Target: PIN domain-containing protein (the sequence may be one domain of it): MSRTSRAKLHQPRQRVFVFDSEALSKAIQGDREMTALVKAAPRLDIPIVTSALTTLEAWNPSDTSRQALWNWTLSRIRIVHTDDQVIATARDMLKTAGLHGHKYAIDAVLAAVAAREAAQGAQATVFTSDTDDLHQLLAGRPVRVEKV

Starting antibody Fv, heavy chain then light chain, each numbered sequentially from its first residue: VH: DVQLQESGPSLVKPSQTLSLTCSVTGDSITFAEWSWIRKFPGNRLEYMGYVFFFGMTLYNPSLKSRISITRDTSKNQYYLDLNSVTTEDTATYYCANDFNDYWGQGTLVTVSA VL: DIVLTQSPATLSVTPGNSVSLSCRASQSDSGGLHWYQQKSHESPRLLIKFASVKGSGIPSRFSGSGSGTDFTLSINSVETEDFGMYFCQQDDDDGDTFGGGTKLEIK

Backbone model:
Amino acid sequence: MSRTSRAKLHQPRQRVFVFDSEALSKAIQGDREMTALVKAAPRLDIPIVTSALTTLEAWNPSDTSRQALWNWTLSRIRIVHTDDQVIATARDMLKTAGLHGHKYAIDAVLAAVAAREAAQGAQATVFTSDTDDLHQLLAGRPVRVEKV
Amino acid sequence: DVQLQESGPSLVKPSQTLSLTCSVTGDSITFAEWSWIRKFPGNRLEYMGYVFFFGMTLYNPSLKSRISITRDTSKNQYYLDLNSVTTEDTATYYCANDFNDYWGQGTLVTVSA
Amino acid sequence: DIVLTQSPATLSVTPGNSVSLSCRASQSDSGGLHWYQQKSHESPRLLIKFASVKGSGIPSRFSGSGSGTDFTLSINSVETEDFGMYFCQQDDDDGDTFGGGTKLEIK
């Protein structure tokens, strides 16, 4: 069936999973549920996305025994680099939430990445242990937040 | 800890549907992956497919036209249906969790006239 | 599609000696490589995940190594309980693939 002949039909929104540093850390530490999610999501055509700053925050150089798990995990994740649009969105989120960037900068960047996915039509879900902070930053945007 | 148990018929006739049940205790099937794997005579293992949260599935492409994996979360069970079986489907069938940390004991299914 | 080639098909060893089992993948760009043991009349048991991470409760004499297309399972000082089949498995976007197995038997 051609894309043109189906243009009038709504297609299901693509799901996208967004990992914060705690979700990513659990995966690279071998958490059973998080590694199962990393294995299955790409097979179901659900991209896993994180920000480049999140990968920096999750890096632990003293845990060299997990190099293979780190490599496996990141091979299945799309890393979004920071640009002017992401930063502008993150600053706006901090302003609206009344939060100071000194403490919340990396969370705000991740929230901006998730919001961009949703603005492009995806069903975005952020996996985090900091659900309250993500709810504040996302403030009414159509992004789900799941606790890890 | 986590235990998986296969159940179902040990003998199925060609062209029929092979139906198996995996009963899980010690963990909930509502999250993670829950798989079906079979071992043929001669020790060859084959991944068949699995069910994931929300009932989504992934099947081995070689079985895609014949396989169905479903679940009943209220019973903490998931199921294998393999349609139109032949004698080449004779194998020991296992259920297993996400990275196959836990396996059922296996059930031998023979396809014979 | 990925093919996993295990060698040797059979490996005879005297208990106390060390062995290495080989698994070669036809493609290097898939997910993790995992190892399982299956003794006679038992279900498979996970030994190694992600090439080198030992599963829960796995004795220290087992270790995994390798990357790319070449992977090795090492057993230092084989014990009588170690005899049986050993399988490698690789995950990827289309599903899981198992190797043909190596039989470890007493010499």

Every structure, contact and outcome below is a model's prediction, not a laboratory measurement.

### Step 1: light V53I, D91A and D94N

What happens when light V53I in CDR-L2 is combined with D91A and D94N in CDR-L3? Predicted affinity falls far below the starting design's, so that design remains the reference. D91 had packed against the target's K39, hydrogen-bonded to W72 and formed a salt bridge with R76; A91 keeps only a slight contact with K39. I53 gains packing on L69, while residue 94 has no steady contact before or after. Losing an acid beside basic residues may contribute, but the three edits came together and can't be separated.

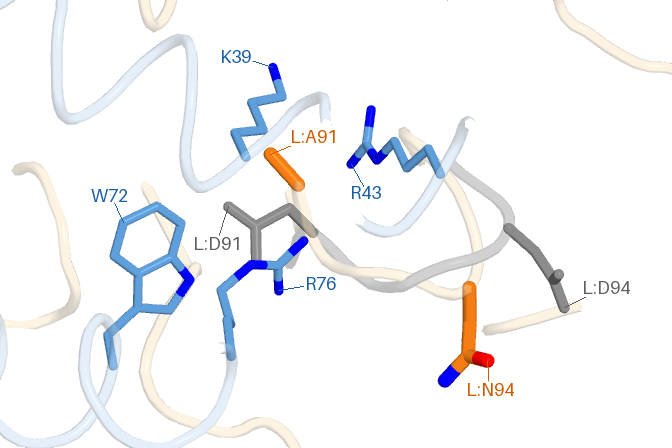
Light D91A and D94N near the target's K39, R43, W72 and R76, with old side chains in gray, new ones in orange and the target's in blue. Each close-up shows one of several predicted models, with close polar atoms joined by dashes; the description keeps to bonds found in a majority of the models.

### Step 2: heavy F52M and F99Y, light D92Y and D96L

Can two heavy-chain phenylalanines and two light-chain aspartates be exchanged together, as heavy F52M and F99Y with light D92Y and D96L? The combination is expected to hurt binding badly, and the reference stands. F52 packed on the target's L37, A40 and L44, and F99 on T35, K39 and W72. D92 made a backbone hydrogen bond to R43, while D96 formed salt bridges with K39 and R43. The new complex has no reliable modelled placement, so its contacts can't be read. Leucine can't replace the charge of D96, which is one plausible cost among four edits.

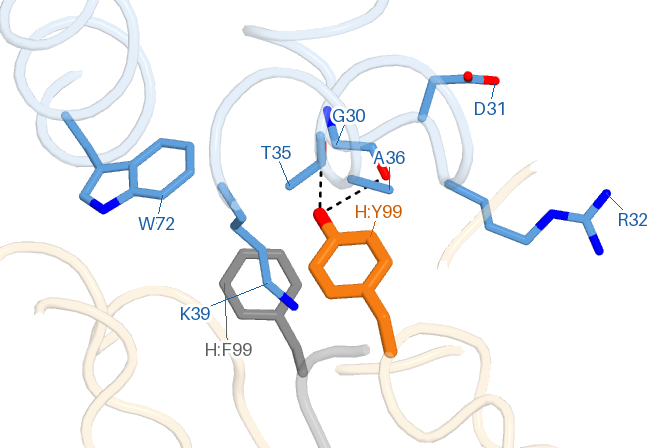
Heavy F99Y near the target's G30, D31, R32, T35, A36, K39 and W72.

### Step 3: heavy D98L and light D93Q

How does the interface respond to heavy D98L in CDR-H3 and light D93Q in CDR-L3? The modelled interaction gets much weaker, so neither edit is kept. In the reference, D98 forms a salt bridge with the target's R32, packs against R32 and A36, and makes a backbone hydrogen bond to K39. D93 only grazes P42 and R43. The edited pair can't be placed dependably. Leucine is uncharged and cannot pair with R32, a likely part of the loss, though D93Q may share it.

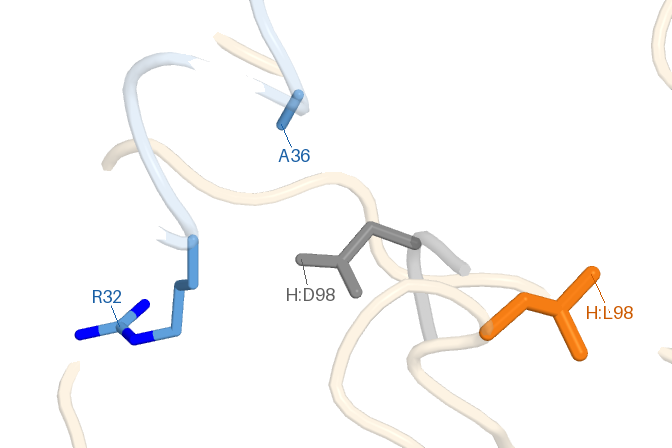
Heavy D98L beside the target's R32 and A36.

### Step 4: heavy F31K and W34E, light G32Q

What if both CDR-H1 and CDR-L1 become more polar, through heavy F31K and W34E plus light G32Q? This set is predicted to diminish binding severely, leaving the reference unchanged. F31 packed against the target's E33, W34 lay lightly against R32, and light G32 made slight contact with W72 and R76. No trustworthy arrangement emerges for the three replacements. Lysine could in principle pair with E33, so charge at position 31 doesn't explain the drop, and the contacts don't show which edit does.

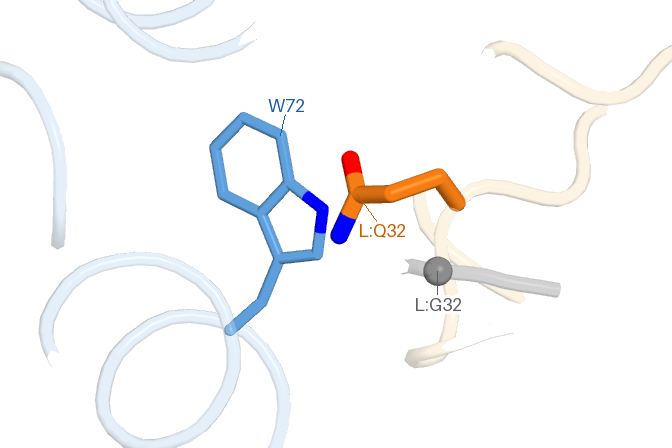
Light G32Q beside the target's W72.

### Step 5: heavy F99V and light G31Y

Does a smaller side chain work at heavy position 99, tested as F99V alongside light G31Y? Predicted affinity is far lower, and the reference holds. F99, in CDR-H3, packed on the target's T35, K39 and W72; G31, in CDR-L1, had only a light contact with W72. The model can't position the edited version with confidence. Valine is smaller than phenylalanine and has no aromatic ring, so it probably fills this site less well, but the added tyrosine could also be to blame.

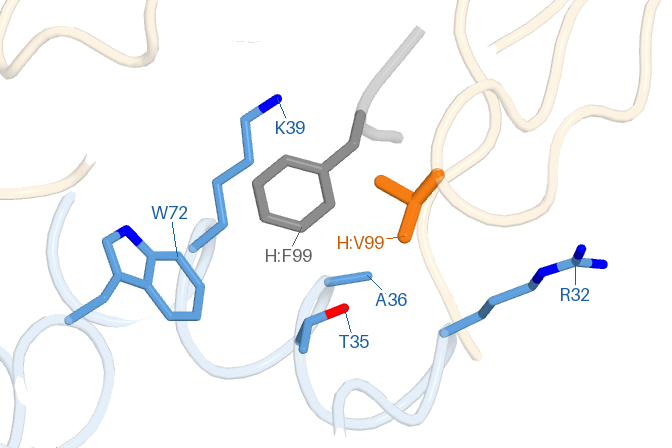
Heavy F99V near the target's R32, T35, A36, K39 and W72.

### Step 6: light G32W, F50L, D92E and D93Y

Can the light chain take four edits at once: G32W, F50L, D92E and D93Y? Together they are expected to hurt badly, and none is carried forward. F50, in CDR-L2, packed on the target's L69 and W72. D92 gave R43 a backbone hydrogen bond, while G32 and D93 made only slight contacts. The new contacts remain unknown because the pose is unreliable. Leucine keeps F50's nonpolar character but loses its aromatic ring, a possible cost beside W72. D92E keeps its charge, so charge loss there is not the reason.

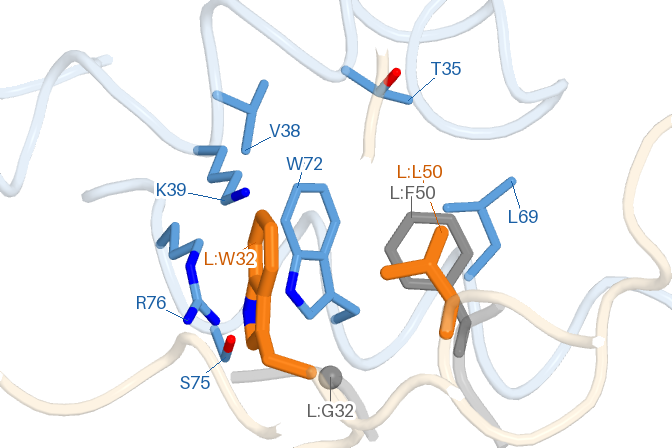
Light G32W and F50L laid onto the earlier design's pose, with the target's T35, V38, K39, L69, W72, S75 and R76.

### Step 7: light G32S and D91G

What do two small residues do here, with light G32S in CDR-L1 and D91G in CDR-L3? Binding is predicted to diminish sharply, so the reference is retained. D91 gives up its packing on the target's K39, its hydrogen bond to W72 and its salt bridge with R76. G91 instead makes a backbone hydrogen bond to R43, and neighboring D93 picks up a salt bridge with R76. S32 still touches W72 lightly. Backbone hydrogen bonds from heavy D98 to K39 and light G95 to R43 disappear. With R76 still paired to an acid, the contacts don't fully explain so large a fall.

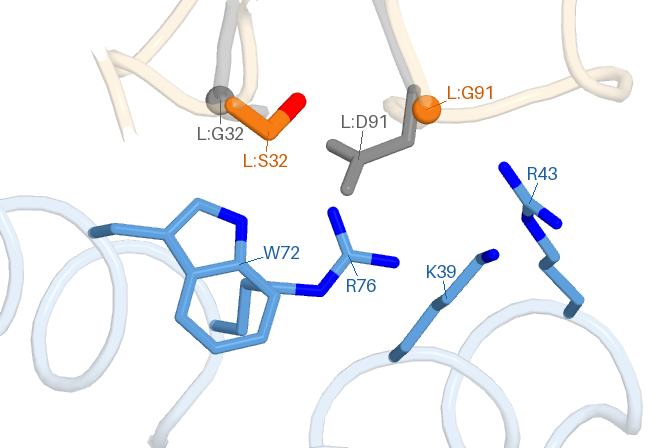
Light D91G and G32S near the target's K39, R43, W72 and R76.

### Step 8: heavy F52M, M56Y, T57V and D101E

How much does CDR-H2 depend on its exact side chains, when F52M, M56Y and T57V are made with D101E in CDR-H3? Predicted affinity is essentially unchanged, and the reference is kept. M52 packs on the target's A36 and A40, where F52 covered L37, A40 and L44. Y56 still packs on L44, swapping contact with I46 for a hydrogen bond to R15. V57 stays near L44, and residue 101 has no steady contact either way. Methionine is also nonpolar, which may be why this patch tolerates it, although gains and losses among four edits could simply cancel.

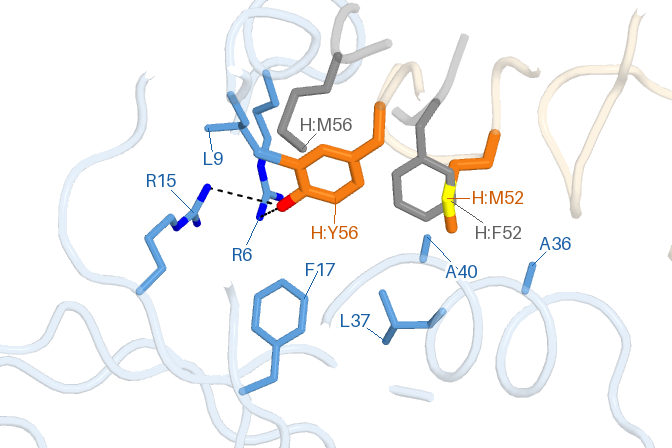
Heavy M56Y and F52M near the target's R6, L9, R15, F17, A36, L37 and A40.

### Step 9: heavy D27W and D98M, light S52W and D96W

Can large nonpolar side chains stand in for acids, using heavy D27W and D98M with light D96W, plus light S52W? The modelled interaction becomes far weaker, and all four edits are dropped. D27 and D98 each formed a salt bridge with the target's R32, while D96 paired with K39 and R43. S52 made only a slight contact with A68. The new complex has no dependable pose. Three acids facing basic residues vanish at once, which probably accounts for much of the loss, though not for any one edit's share.

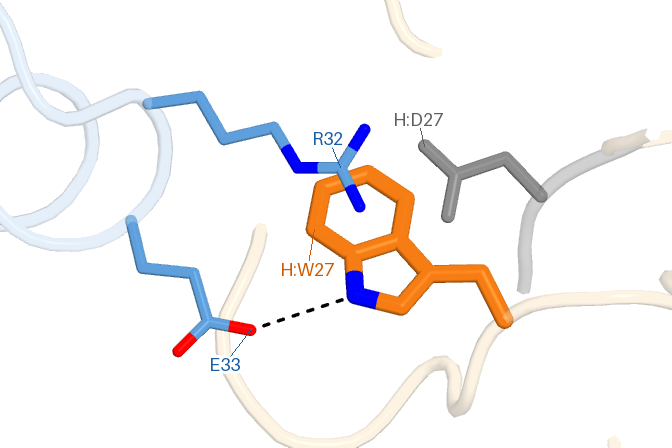
Heavy D27W beside the target's R32 and E33.

### Step 10: heavy F52V and light F50S

What if two phenylalanines shrink, one per chain, as heavy F52V and light F50S? The pair is predicted to cut binding heavily, so the reference does not move. F52 packed on the target's L37, A40 and L44; light F50 packed on L69 and W72. The model offers no firm placement for either replacement. Valine remains nonpolar, whereas serine is small and polar and suits a nonpolar patch poorly. That makes F50S a reasonable suspect, but this step doesn't isolate it.

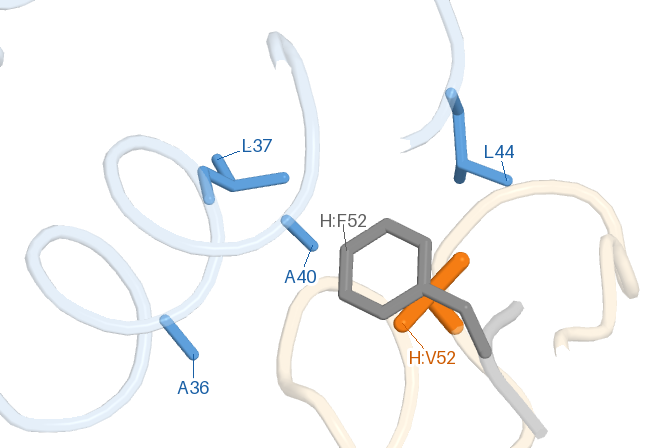
Heavy F52V near the target's A36, L37, A40 and L44.

### Step 11: heavy F31R and F54W, light D91A

What do heavy F31R in CDR-H1, heavy F54W in CDR-H2 and light D91A do together? Predicted affinity is higher, and all three edits enter the new reference. R31 forms a salt bridge with the target's E33 and packs on R32 and E33, despite sitting near R32's like charge. W54 packs on L37 and A40, where F54 only brushed R15. A91 gives up D91's contacts with W72 and R76, and heavy D98 loses its backbone hydrogen bond to K39. The new acid-base pair and larger nonpolar contact probably outweigh those losses, but the edits are not separated.

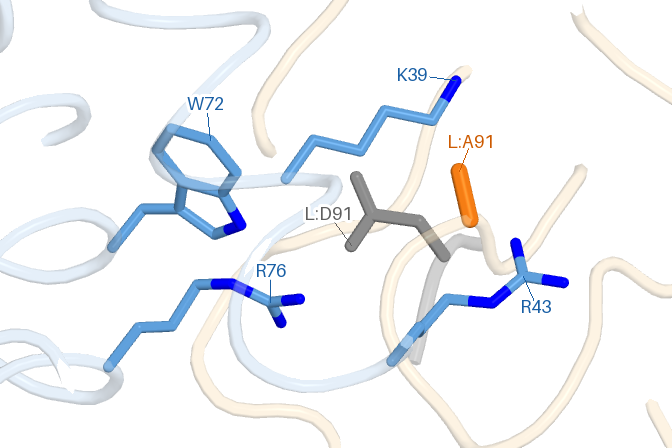
Light D91A near the target's K39, R43, W72 and R76.

### Step 12: heavy F99Q, light G32W and S52Y

Can light G32W and S52Y accompany a polar residue at heavy position 99, F99Q? Binding is expected to weaken plainly, and the reference stays put. Q99 has no steady contact, whereas F99 packed on the target's T35, K39 and W72. W32 does pack on K39 and W72, and Y52 on A68. Light D96 also gains a salt bridge with K39, as D92 loses one with R76. Glutamine lacks the nonpolar ring of phenylalanine, and the added light-chain packing apparently doesn't compensate.

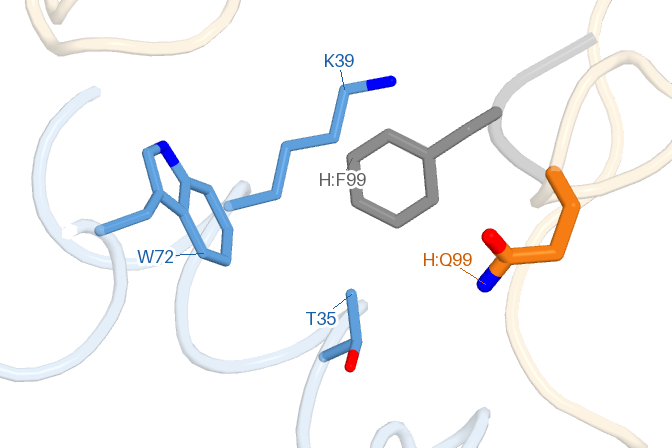
Heavy F99Q near the target's T35, K39 and W72.

### Step 13: heavy W34E, N97R and F99L, light D96N

How does the reference handle charge changes at heavy W34E and N97R and light D96N, together with heavy F99L? The modelled interaction gets far weaker, and nothing is carried over. W34 and N97 each lay lightly against the target's R32, F99 packed on T35, K39 and W72, and D96 formed a salt bridge with R43. The edited contacts can't be resolved. R97 would bring like charge toward R32, while N96 cannot form the charged pair with R43; both are plausible costs within a mixed set.

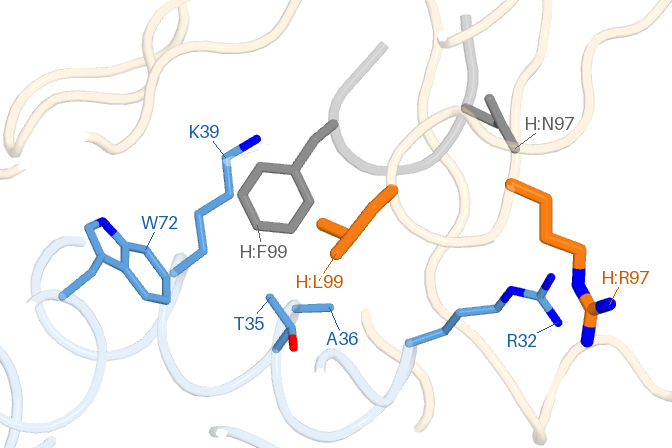
Heavy F99L and N97R near the target's R32, T35, A36, K39 and W72.

### Step 14: heavy A32G, W34Q and F52V, light V53I

What follows from trimming heavy side chains with A32G, W34Q and F52V while enlarging one light residue with V53I? The combination is predicted to boost binding, and all four edits join the reference. G32 keeps the backbone hydrogen bond to the target's E33. Q34 has no steady contact, and V52 touches A36 and A40 only lightly. I53 packs on R66 and L69, where V53 reached S65. Heavy Y47 gains a hydrogen bond to K39, and light S30 a backbone-to-backbone one with W72. Isoleucine's extra nonpolar bulk may help, but the set can't be divided.

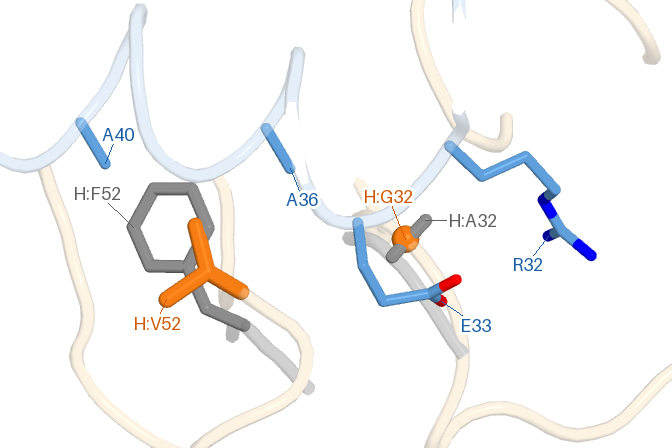
Heavy A32G and F52V near the target's R32, E33, A36 and A40.

### Step 15: heavy W54G and light D94N

What does the reference lose or gain through heavy W54G and light D94N? Predicted affinity is much lower, and both edits are discarded. W54 packed on the target's L37 and A40; G54 has no steady contact. D94, which in this reference packs on R43 and forms a salt bridge with it, becomes an asparagine without steady contact. Heavy V52 gains packing on A40, but that seems a small return. Loss of a large nonpolar side chain and of an acid facing arginine both fit the result, in unknown proportions.

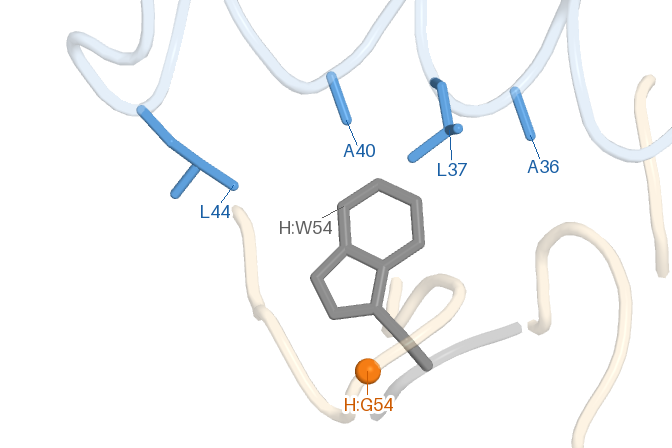
Heavy W54G near the target's A36, L37, A40 and L44.

### Step 16: heavy R31N and light G32F

Does heavy position 31 need its charge, tested with R31N while light G32F adds a ring? This pair is expected to hurt binding, and the reference remains. R31's salt bridge with the target's E33 goes, leaving N31 with a backbone hydrogen bond to R32. F32 packs on K39 and W72, but heavy F99 loses its own packing on W72. Light D93 gains a salt bridge with R76, too. Asparagine is neutral and cannot replace the charged pair with E33, a likely cost, though G32F may contribute.

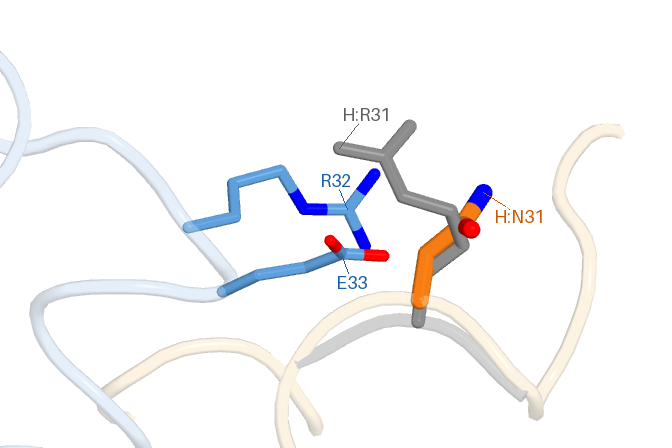
Heavy R31N beside the target's R32 and E33.

### Step 17: heavy N100G and light A51I

What do heavy N100G in CDR-H3 and light A51I in CDR-L2 change? Predicted affinity is higher, and both edits are kept. I51 packs on the target's A68, which A51 only skimmed. Residue 100 has no steady contact before or after. Heavy E33 regains packing on K39, while F99 loses its packing on K39 and W72. Isoleucine's larger nonpolar surface is a plausible source of the gain, but the contribution of N100G remains unclear.

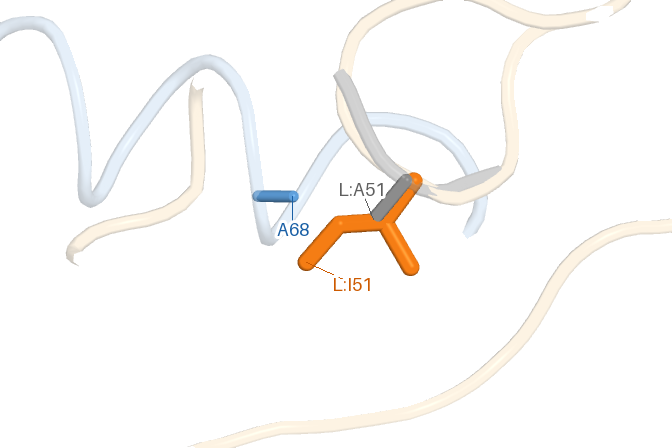
Light A51I beside the target's A68.

### The final design

The best design overall is the one from step 17, predicted to bind far better than the start: VH: DVQLQESGPSLVKPSQTLSLTCSVTGDSITRGEQSWIRKFPGNRLEYMGYVVFWGMTLYNPSLKSRISITRDTSKNQYYLDLNSVTTEDTATYYCANDFGDYWGQGTLVTVSA VL: DIVLTQSPATLSVTPGNSVSLSCRASQSDSGGLHWYQQKSHESPRLLIKFISIKGSGIPSRFSGSGSGTDFTLSINSVETEDFGMYFCQQADDDGDTFGGGTKLEIK

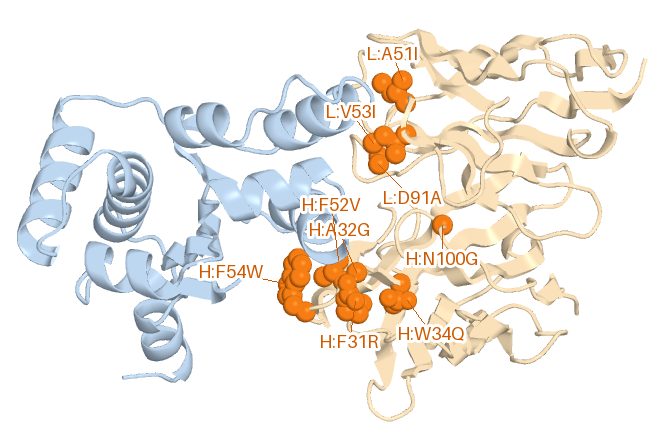
The whole final complex, with the target in pale blue, the binder in pale orange and the side chains that differ from the start as orange spheres.

### What this target wants from a binder

The predictions favor acids facing the target's basic residues. In the final model, heavy D27 and D98 pair with R32, heavy E33 with K39, and light D94 and D96 with R43. Replacing D27, D98, D94 or D96 always accompanied a large predicted loss, though never as a lone edit. Light D91 is different: alanine there appears in both a losing and a winning combination, so an acid isn't essential.

Heavy position 31 seems to suit arginine, which pairs with the target's E33. Lysine's poor showing came with other edits, so it isn't settled.

Nonpolar bulk suits two patches. Heavy F53, W54, M56 and L58 cover the target's A36, L37, A40 and L44, while light F50, I51 and I53 cover A68, L69 and nearby W72. Light F50 looks worth keeping, since leucine and serine both appeared in badly losing sets. Heavy position 52 is more forgiving: methionine and valine each appear in a set that held or gained.

Keep heavy F99 as well. Tyrosine, valine, glutamine and leucine all came with losses, even though F99 touches only T35 in the final model. Light G32 is also best left alone, since every replacement tried, small or large, accompanied a loss. Finally, avoid glutamate at heavy position 34 and added positive charge near R32 without an acid to pair with; both cautions rest on combined edits.